# A minibinder for an iron-only hydrogenase system regulator

An exposed β-strand poses an awkward chemical problem: its backbone needs hydrogen-bond partners, while the greasy side chains beside it need cover from water. This site, on an iron-only hydrogenase system regulator from the Terrabacteria group, offered both to a 92-residue minibinder.

Target sequence: MSAHYVMAVMLNNRIAEAPKFQEVITRHGCLIKVRLGIHEISKDSCAPNGLILLQLEAEEKDLQVLENDLNSLEGVKTQAMELEF

Starting binder: SLELTSKIINLMFKLAGVSLSIILEPDPDYPDDGRYLKAKVYQKGEKDKNGDPTKPEVNEPYFYDEDTGFYYAELIFPDSVKDREIDLQIRL

Folding the sequences together gives this model.
Amino acid sequence: MSAHYVMAVMLNNRIAEAPKFQEVITRHGCLIKVRLGIHEISKDSCAPNGLILLQLEAEEKDLQVLENDLNSLEGVKTQAMELEF
Amino acid sequence: SLELTSKIINLMFKLAGVSLSIILEPDPDYPDDGRYLKAKVYQKGEKDKNGDPTKPEVNEPYFYDEDTGFYYAELIFPDSVKDREIDLQIRL
Repeated sequence: MSAHYVMAVMLNNRIAEAPKFQEVITRHGCLIKVRLGIHEISKDSCAPNGLILLQLEAEEKDLQVLENDLNSLEGVKTQAMELEF
Repeated sequence: SLELTSKIINLMFKLAGVSLSIILEPDPDYPDDGRYLKAKVYQKGEKDKNGDPTKPEVNEPYFYDEDTGFYYAELIFPDSVKDREIDLQIRL
């Protein structure tokens, strides 16, 4: 039975634009209802911090696969919470 | 439903510390056509001198993309969210 989640994905902008990250998002695209990207503008030349929030509708097992795939990427950390209605 | 989606986006704004709120609704020019949506984005807490809601910062149509089967729009916010770039992609 599917449930609603919000997943926070912490990464930098370079990783968010990388083909590896996009491939994971596309592979799990059927779970993702909304993608909200928030990117801080940095004054230095370092990769700025970024946050992607995903609204998900998934079974717990499918959520875990998505989370594992994302966390396997260098510089990517996730945290998910189940929403109750 | 668009109400639920809007509520969850507003929760995500709050979690991210973004002082915005959003209303998703059918496009009033095409109210029965599911291919047309409107996104109205407001600066949180802004009201005019009469206490009425201000005009939205962003009032963008969302279009159904027949090639992908998803609604796409990218919201590019003006200087009212000055140190951040925000994009929003919605799949109904």

All structures and changes in binding were computed, and none was confirmed by measurement.

Initially, the binder's fifth strand paired with the target from Lys33 to Ile41, while its first helix covered the target's Val6, Val34, Leu36, Leu53, Leu83 and Phe85. Each binder mutant was compared with the incumbent, the best design so far.

## The paired strand and the helix beside it

For the mutant carrying p.Asn59Lys, p.Arg84Gln and p.Glu85Leu, the predicted verdict was an impaired binder. Leu85 kept the backbone bond to target His39 but lost glutamate's packing against target Ile41. Gln84, like the arginine, only grazed the target, and loop position 59 stayed clear.

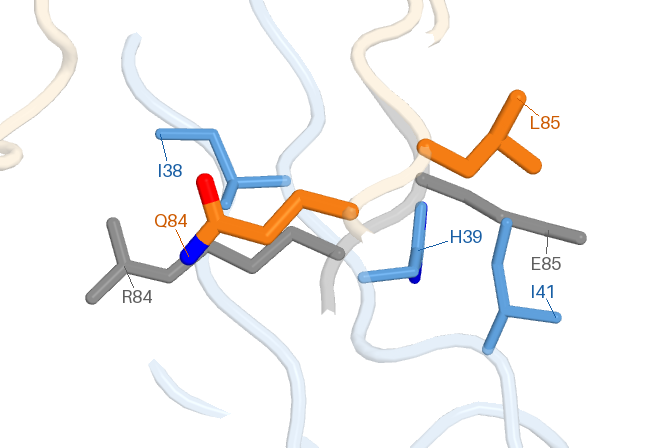
Substitutions p.Glu85Leu and p.Arg84Gln beside target Ile38, His39 and Ile41, with old side chains gray, new ones orange and target residues blue. These views use one predicted model apiece and draw its polar contacts as dashes; the description keeps to bonds found in a majority of the models.

On the next prediction, p.Phe13Met, p.Leu15Tyr, p.Asp83Leu and p.Leu88Phe would make binding much weaker. No reliable complex emerged. Phe13 in the helix and Leu88 in the strand had both rested on target Leu36, so reshaping them together may have spoiled that fit.

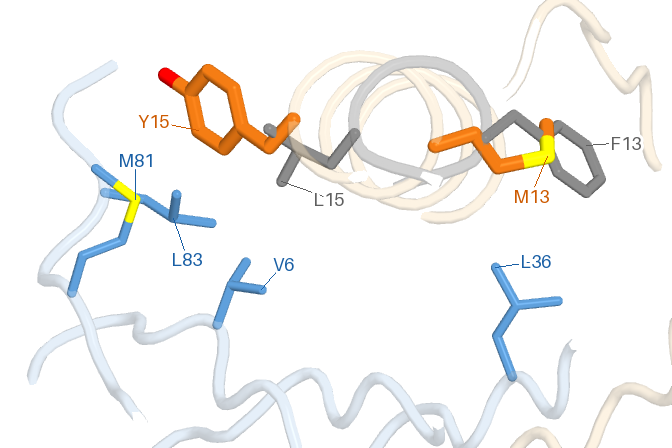
Substitutions p.Leu15Tyr and p.Phe13Met with target Val6, Leu36, Met81 and Leu83.

The combination of p.Ile8Arg, p.Phe13Tyr and p.Gln89Met was flagged as probably far looser than the incumbent. Its placement was uncertain too. Ile8 had lain against target Gln55, Leu83 and Phe85, a largely greasy patch where a charge would plausibly be costly.

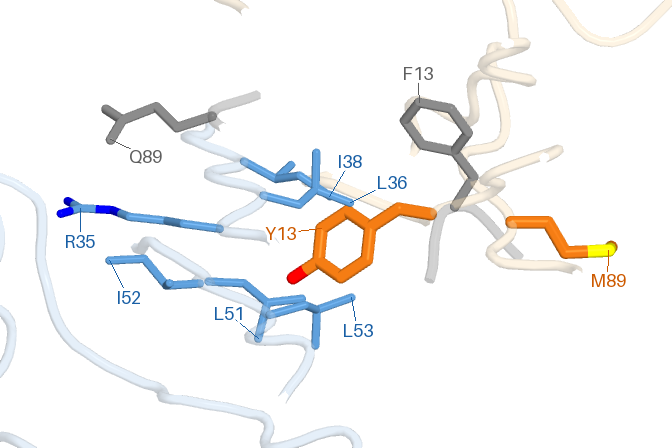
Substitutions p.Phe13Tyr and p.Gln89Met, overlaid on the earlier pose, with target Arg35, Leu36, Ile38 and Leu53.

With p.Ile9Asn, p.Val18Ala and p.Arg91Ile, the modelled complex seemed much more loosely bound. It had no dependable pose. Ile9 had covered target Val34, and Arg91 had hydrogen-bonded to the backbone of target Gly29 and Cys30, which an isoleucine side chain cannot do.

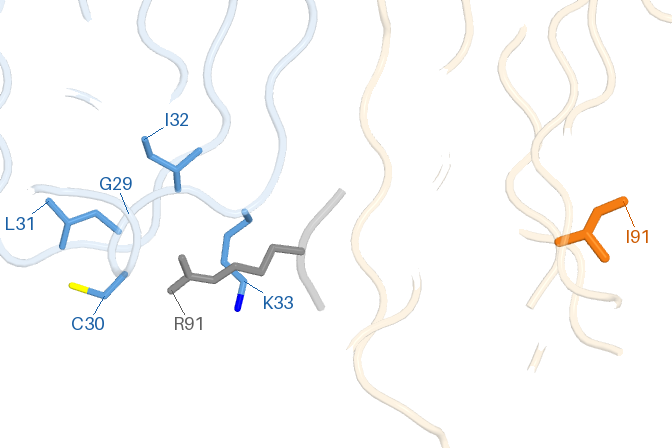
Substitution p.Arg91Ile, overlaid on the earlier pose, beside target Gly29 through Lys33.

Together, p.Pro78Tyr, p.Asp83Asn and p.Arg84Gln pushed predicted binding sharply upward. Tyr78, on the fourth strand, reached target Ile41, where proline had made no lasting contact. Asn83 kept the backbone bond to that residue, and Gln84 now packed against target Ile38 and Glu40. Wider coverage probably helped, although Gln84 had also appeared in the first mutant. All three substitutions were carried forward.

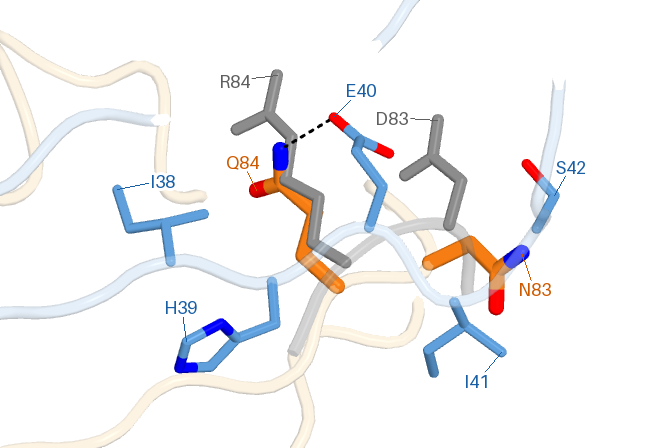
Substitutions p.Arg84Gln and p.Asp83Asn beside target Ile38 through Ser42.

For p.Asn83Leu, p.Asp87Gln, p.Leu88Tyr and p.Gln89Tyr, all on the paired strand, the computed verdict was a severely impaired binder. Their backbone bonds survived, and Tyr88 still touched target Leu36. Gln84 lost target Glu40 and Arg91 lost a bond to target Ile32, but this hardly explained so large a drop.

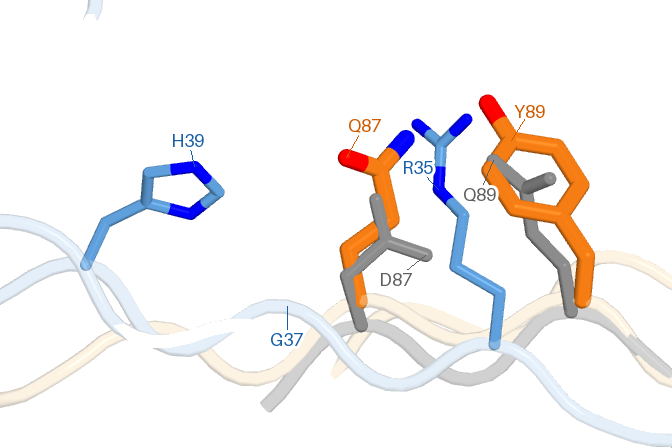
Substitutions p.Gln89Tyr and p.Asp87Gln with target Arg35, Gly37 and His39.

## The hydrophobic face and the target's helix end

As predicted here, p.Met12Ser, p.Phe13Ser, p.Phe70Leu and p.Asp87Asn would make binding far weaker. Met12 had spanned target Val6, Val34, Leu53 and Gln55, whereas serine reached only Leu53. Ser13 merely brushed target Leu36, and Leu70 withdrew from target Gly29 and Cys30. The small polar serines presumably left hydrophobic surface poorly covered.

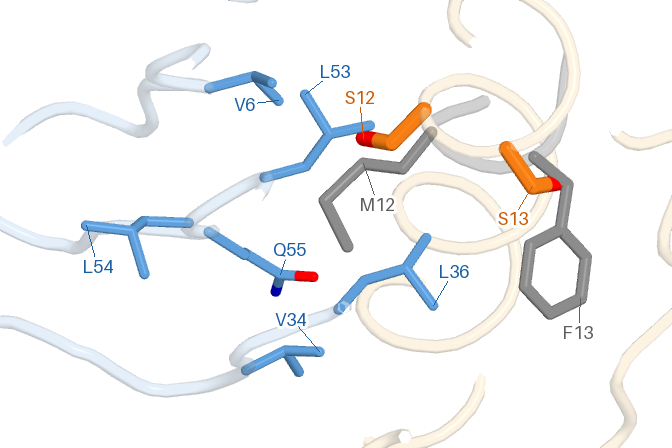
Substitutions p.Met12Ser and p.Phe13Ser with target Val6, Val34, Leu36, Leu53 and Gln55.

The mutant with p.Leu15Tyr, p.Phe70Trp, p.Ile86Ser and p.Arg91Met was flagged as likely to bind far more loosely. It could not be placed with confidence. Methionine lacks Arg91's side-chain hydrogen-bond donors, and serine is a poor replacement for Ile86 against target Ile38, but neither effect was isolated.

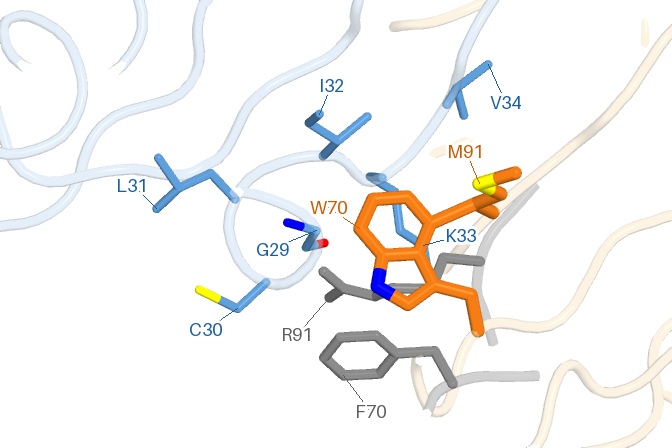
Substitutions p.Arg91Met and p.Phe70Trp, overlaid on the earlier pose, beside target Gly29 through Val34.

With p.Leu4Gly, p.Thr5Ile and p.Phe70Ile, the predicted complex seemed more loosely bound. Gly4 gave up leucine's contact with target Phe85, and Ile70 no longer reached target Gly29 and Cys30. Position 5 remained marginal. Packing had thus thinned at two separate margins, a likely cost.

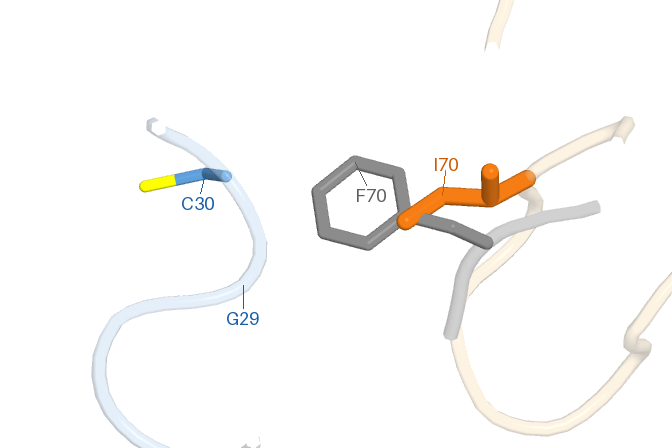
Substitution p.Phe70Ile with target Gly29 and Cys30.

Collectively, p.Met12Val, p.Leu15Ile, p.Gln89Lys and p.Arg91Tyr drove expected binding steeply downward. Val12 lost all of methionine's packing, and the strand slipped register: position 89 paired with target His39 instead of Arg35, and position 91 with target Gly37 instead of Lys33. Met12 and Arg91 may therefore have helped fix the alignment.

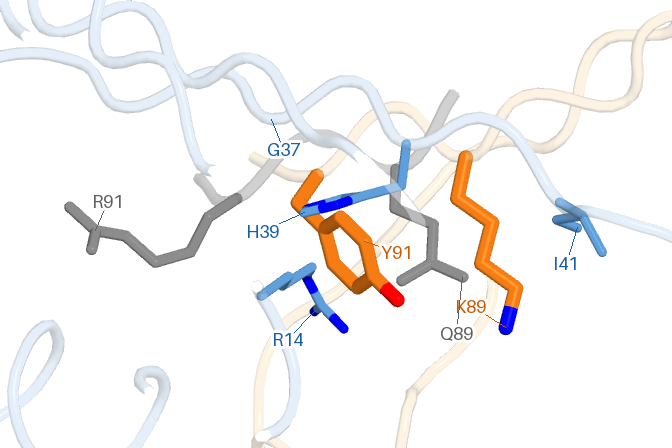
Substitutions p.Arg91Tyr and p.Gln89Lys, with the old binder overlaid on the new pose, near target Gly37, His39 and Ile41.

For p.Phe70Met, p.Leu88Val and p.Leu92Trp, the prediction was an impaired binder. Met70 moved from target Gly29 and Cys30 to Lys33, the shorter Val88 lost target Leu36, and Trp92 found no stable partner. Arg91 also lost its bonds to target Gly29 and Cys30, suggesting that it relied on its neighbours.

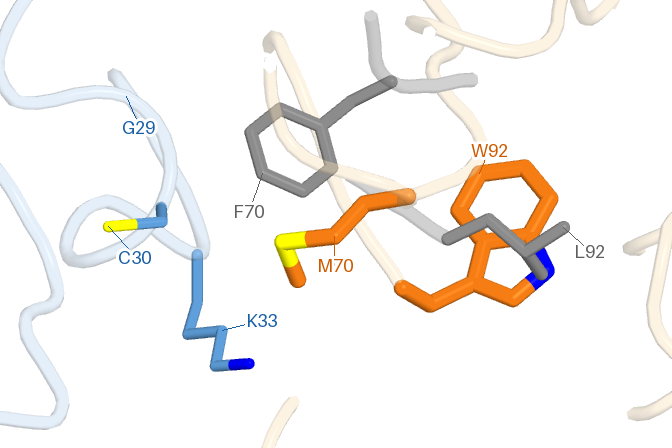
Substitutions p.Phe70Met and p.Leu92Trp with target Gly29, Cys30 and Lys33.

On the prediction for p.Phe13Gln, p.Phe70Gln, p.Asn83Ser and p.Gln89Thr, binding would be much weaker. No trustworthy pose resulted. Both phenylalanines had packed on the target, at Leu36 and at Gly29 and Cys30 respectively, and polar glutamines were probably poor stand-ins.

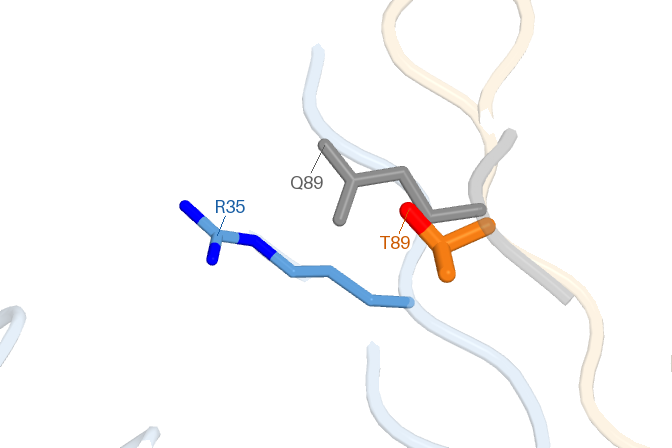
Substitution p.Gln89Thr beside target Arg35.

## The rim and the helix contacts

The set p.Lys44Leu, p.Asn59Lys, p.Asp67Lys and p.Glu85Leu was flagged as probably tighter than the incumbent. Loop residue Lys67 packed on target Thr26, which aspartate had only skimmed. Leu85 added packing on target Ile41 while keeping its backbone bond to target His39. Positions 44 and 59 made no steady contact. Leu85 had missed Ile41 in the first mutant, so its fit may have depended on the newer surroundings, including Tyr78. All four substitutions were retained.

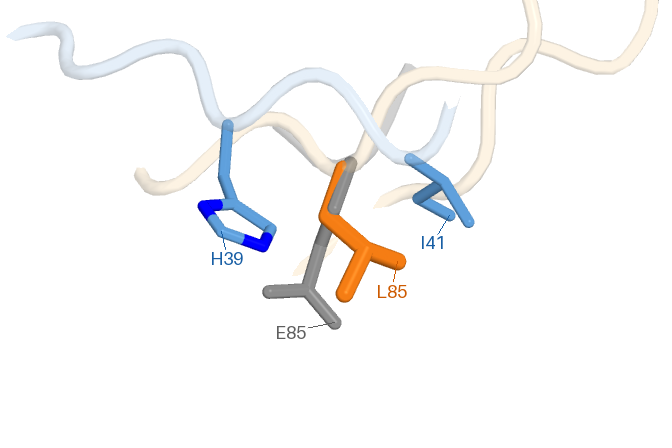
Substitution p.Glu85Leu with target His39 and Ile41.

With p.Leu4Trp, p.Ile9Val, p.Phe70Val and p.Leu85Ala, the computed complex seemed less tightly bound. Trp4 added target His4 to its contact with target Phe85. However, Val9, Val70 and Ala85 retreated from target Val34, Cys30 and Ile41 respectively, and these shortenings apparently outweighed any gain.

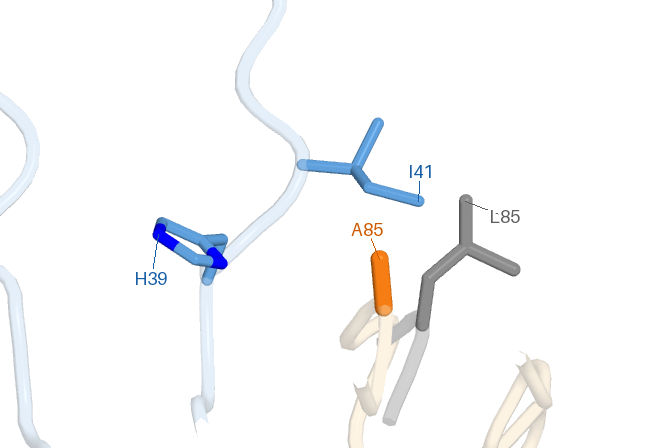
Substitution p.Leu85Ala with target His39 and Ile41.

Within the helix, p.Ile8Leu, p.Ile9Gln and p.Leu15Val pushed predicted binding far downward. Leu8 exchanged target Phe85 for His4, and Val15 lost leucine's faint contacts. Gln9 only grazed target Val34, which Met12 also released, so uncovering that valine plausibly contributed.

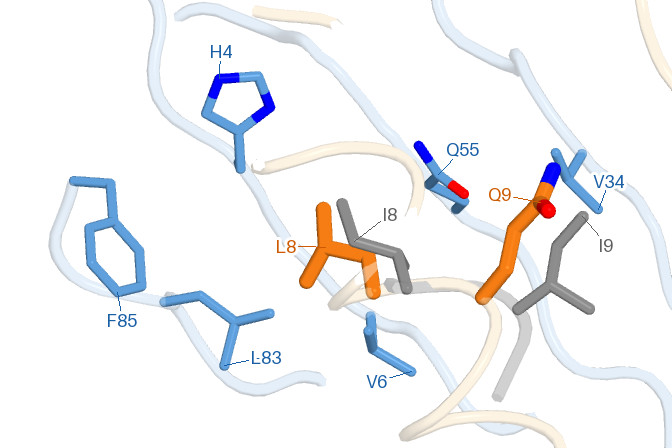
Substitutions p.Ile8Leu and p.Ile9Gln with target His4, Val6, Val34, Gln55, Leu83 and Phe85.

For p.Ile8Leu, p.Lys67Asn, p.Ile86Trp and p.Gln89Trp, the modelled verdict was an impaired binder. Leu8 lost target Leu83 and Phe85, and Asn67 drew back from target Thr26. Trp86 spread across target Leu36 to Ile38, but Tyr78 and Asn83 lost their hold on target Ile41, perhaps because the added bulk displaced that end of the strand.

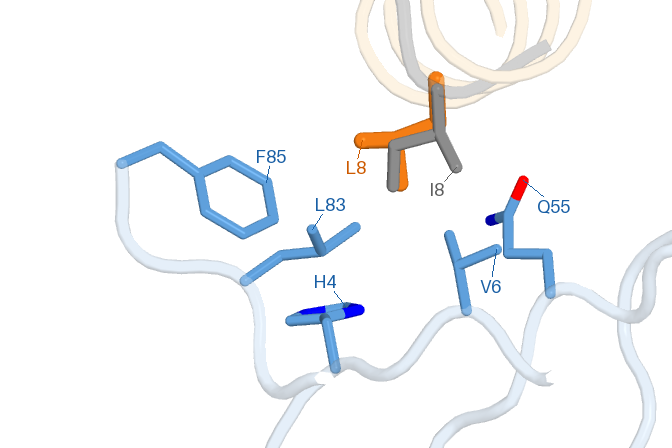
Substitution p.Ile8Leu with target His4, Val6, Gln55, Leu83 and Phe85.

## The whole interface

The best design combined p.Lys44Leu, p.Asn59Lys, p.Asp67Lys, p.Pro78Tyr, p.Asp83Asn, p.Arg84Gln and p.Glu85Leu. It was predicted to bind far better than the start, with a confidently modelled interface.

Final binder: SLELTSKIINLMFKLAGVSLSIILEPDPDYPDDGRYLKAKVYQLGEKDKNGDPTKPEVKEPYFYDEKTGFYYAELIFYDSVKNQLIDLQIRL

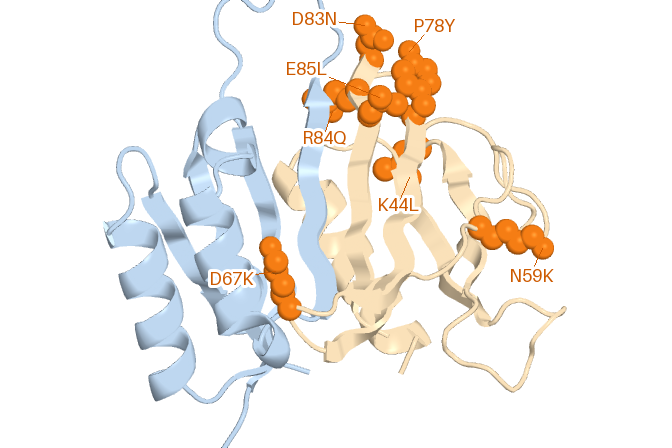
The final complex, with the target pale blue, the binder pale orange and side chains differing from the start as orange spheres.

Substitutions always came in groups, so individual preferences remained inferences. The predictions favored a binder strand paired in register with target Lys33, Arg35, Gly37, His39 and Ile41, with Arg91 bonding to the backbone of target Gly29 and Cys30. They favored full-sized hydrophobic side chains alongside it: Leu4, Ile8 and Leu11 over target Leu83 and Phe85; Ile9 and Ile90 on target Val34; long, flexible Met12 reaching target Val6 and Leu53; and Phe13 and Leu88 on target Leu36.

At the rim, they favored Tyr78 and Leu85 around target Ile41, the amides Asn83 and Gln84 nearby, Lys67 on target Thr26 and Phe70 on target Cys30. They disfavored shortening or adding polarity to the helix's hydrophobic contacts, replacing Phe70 or Arg91, and crowding the paired strand with aromatic side chains.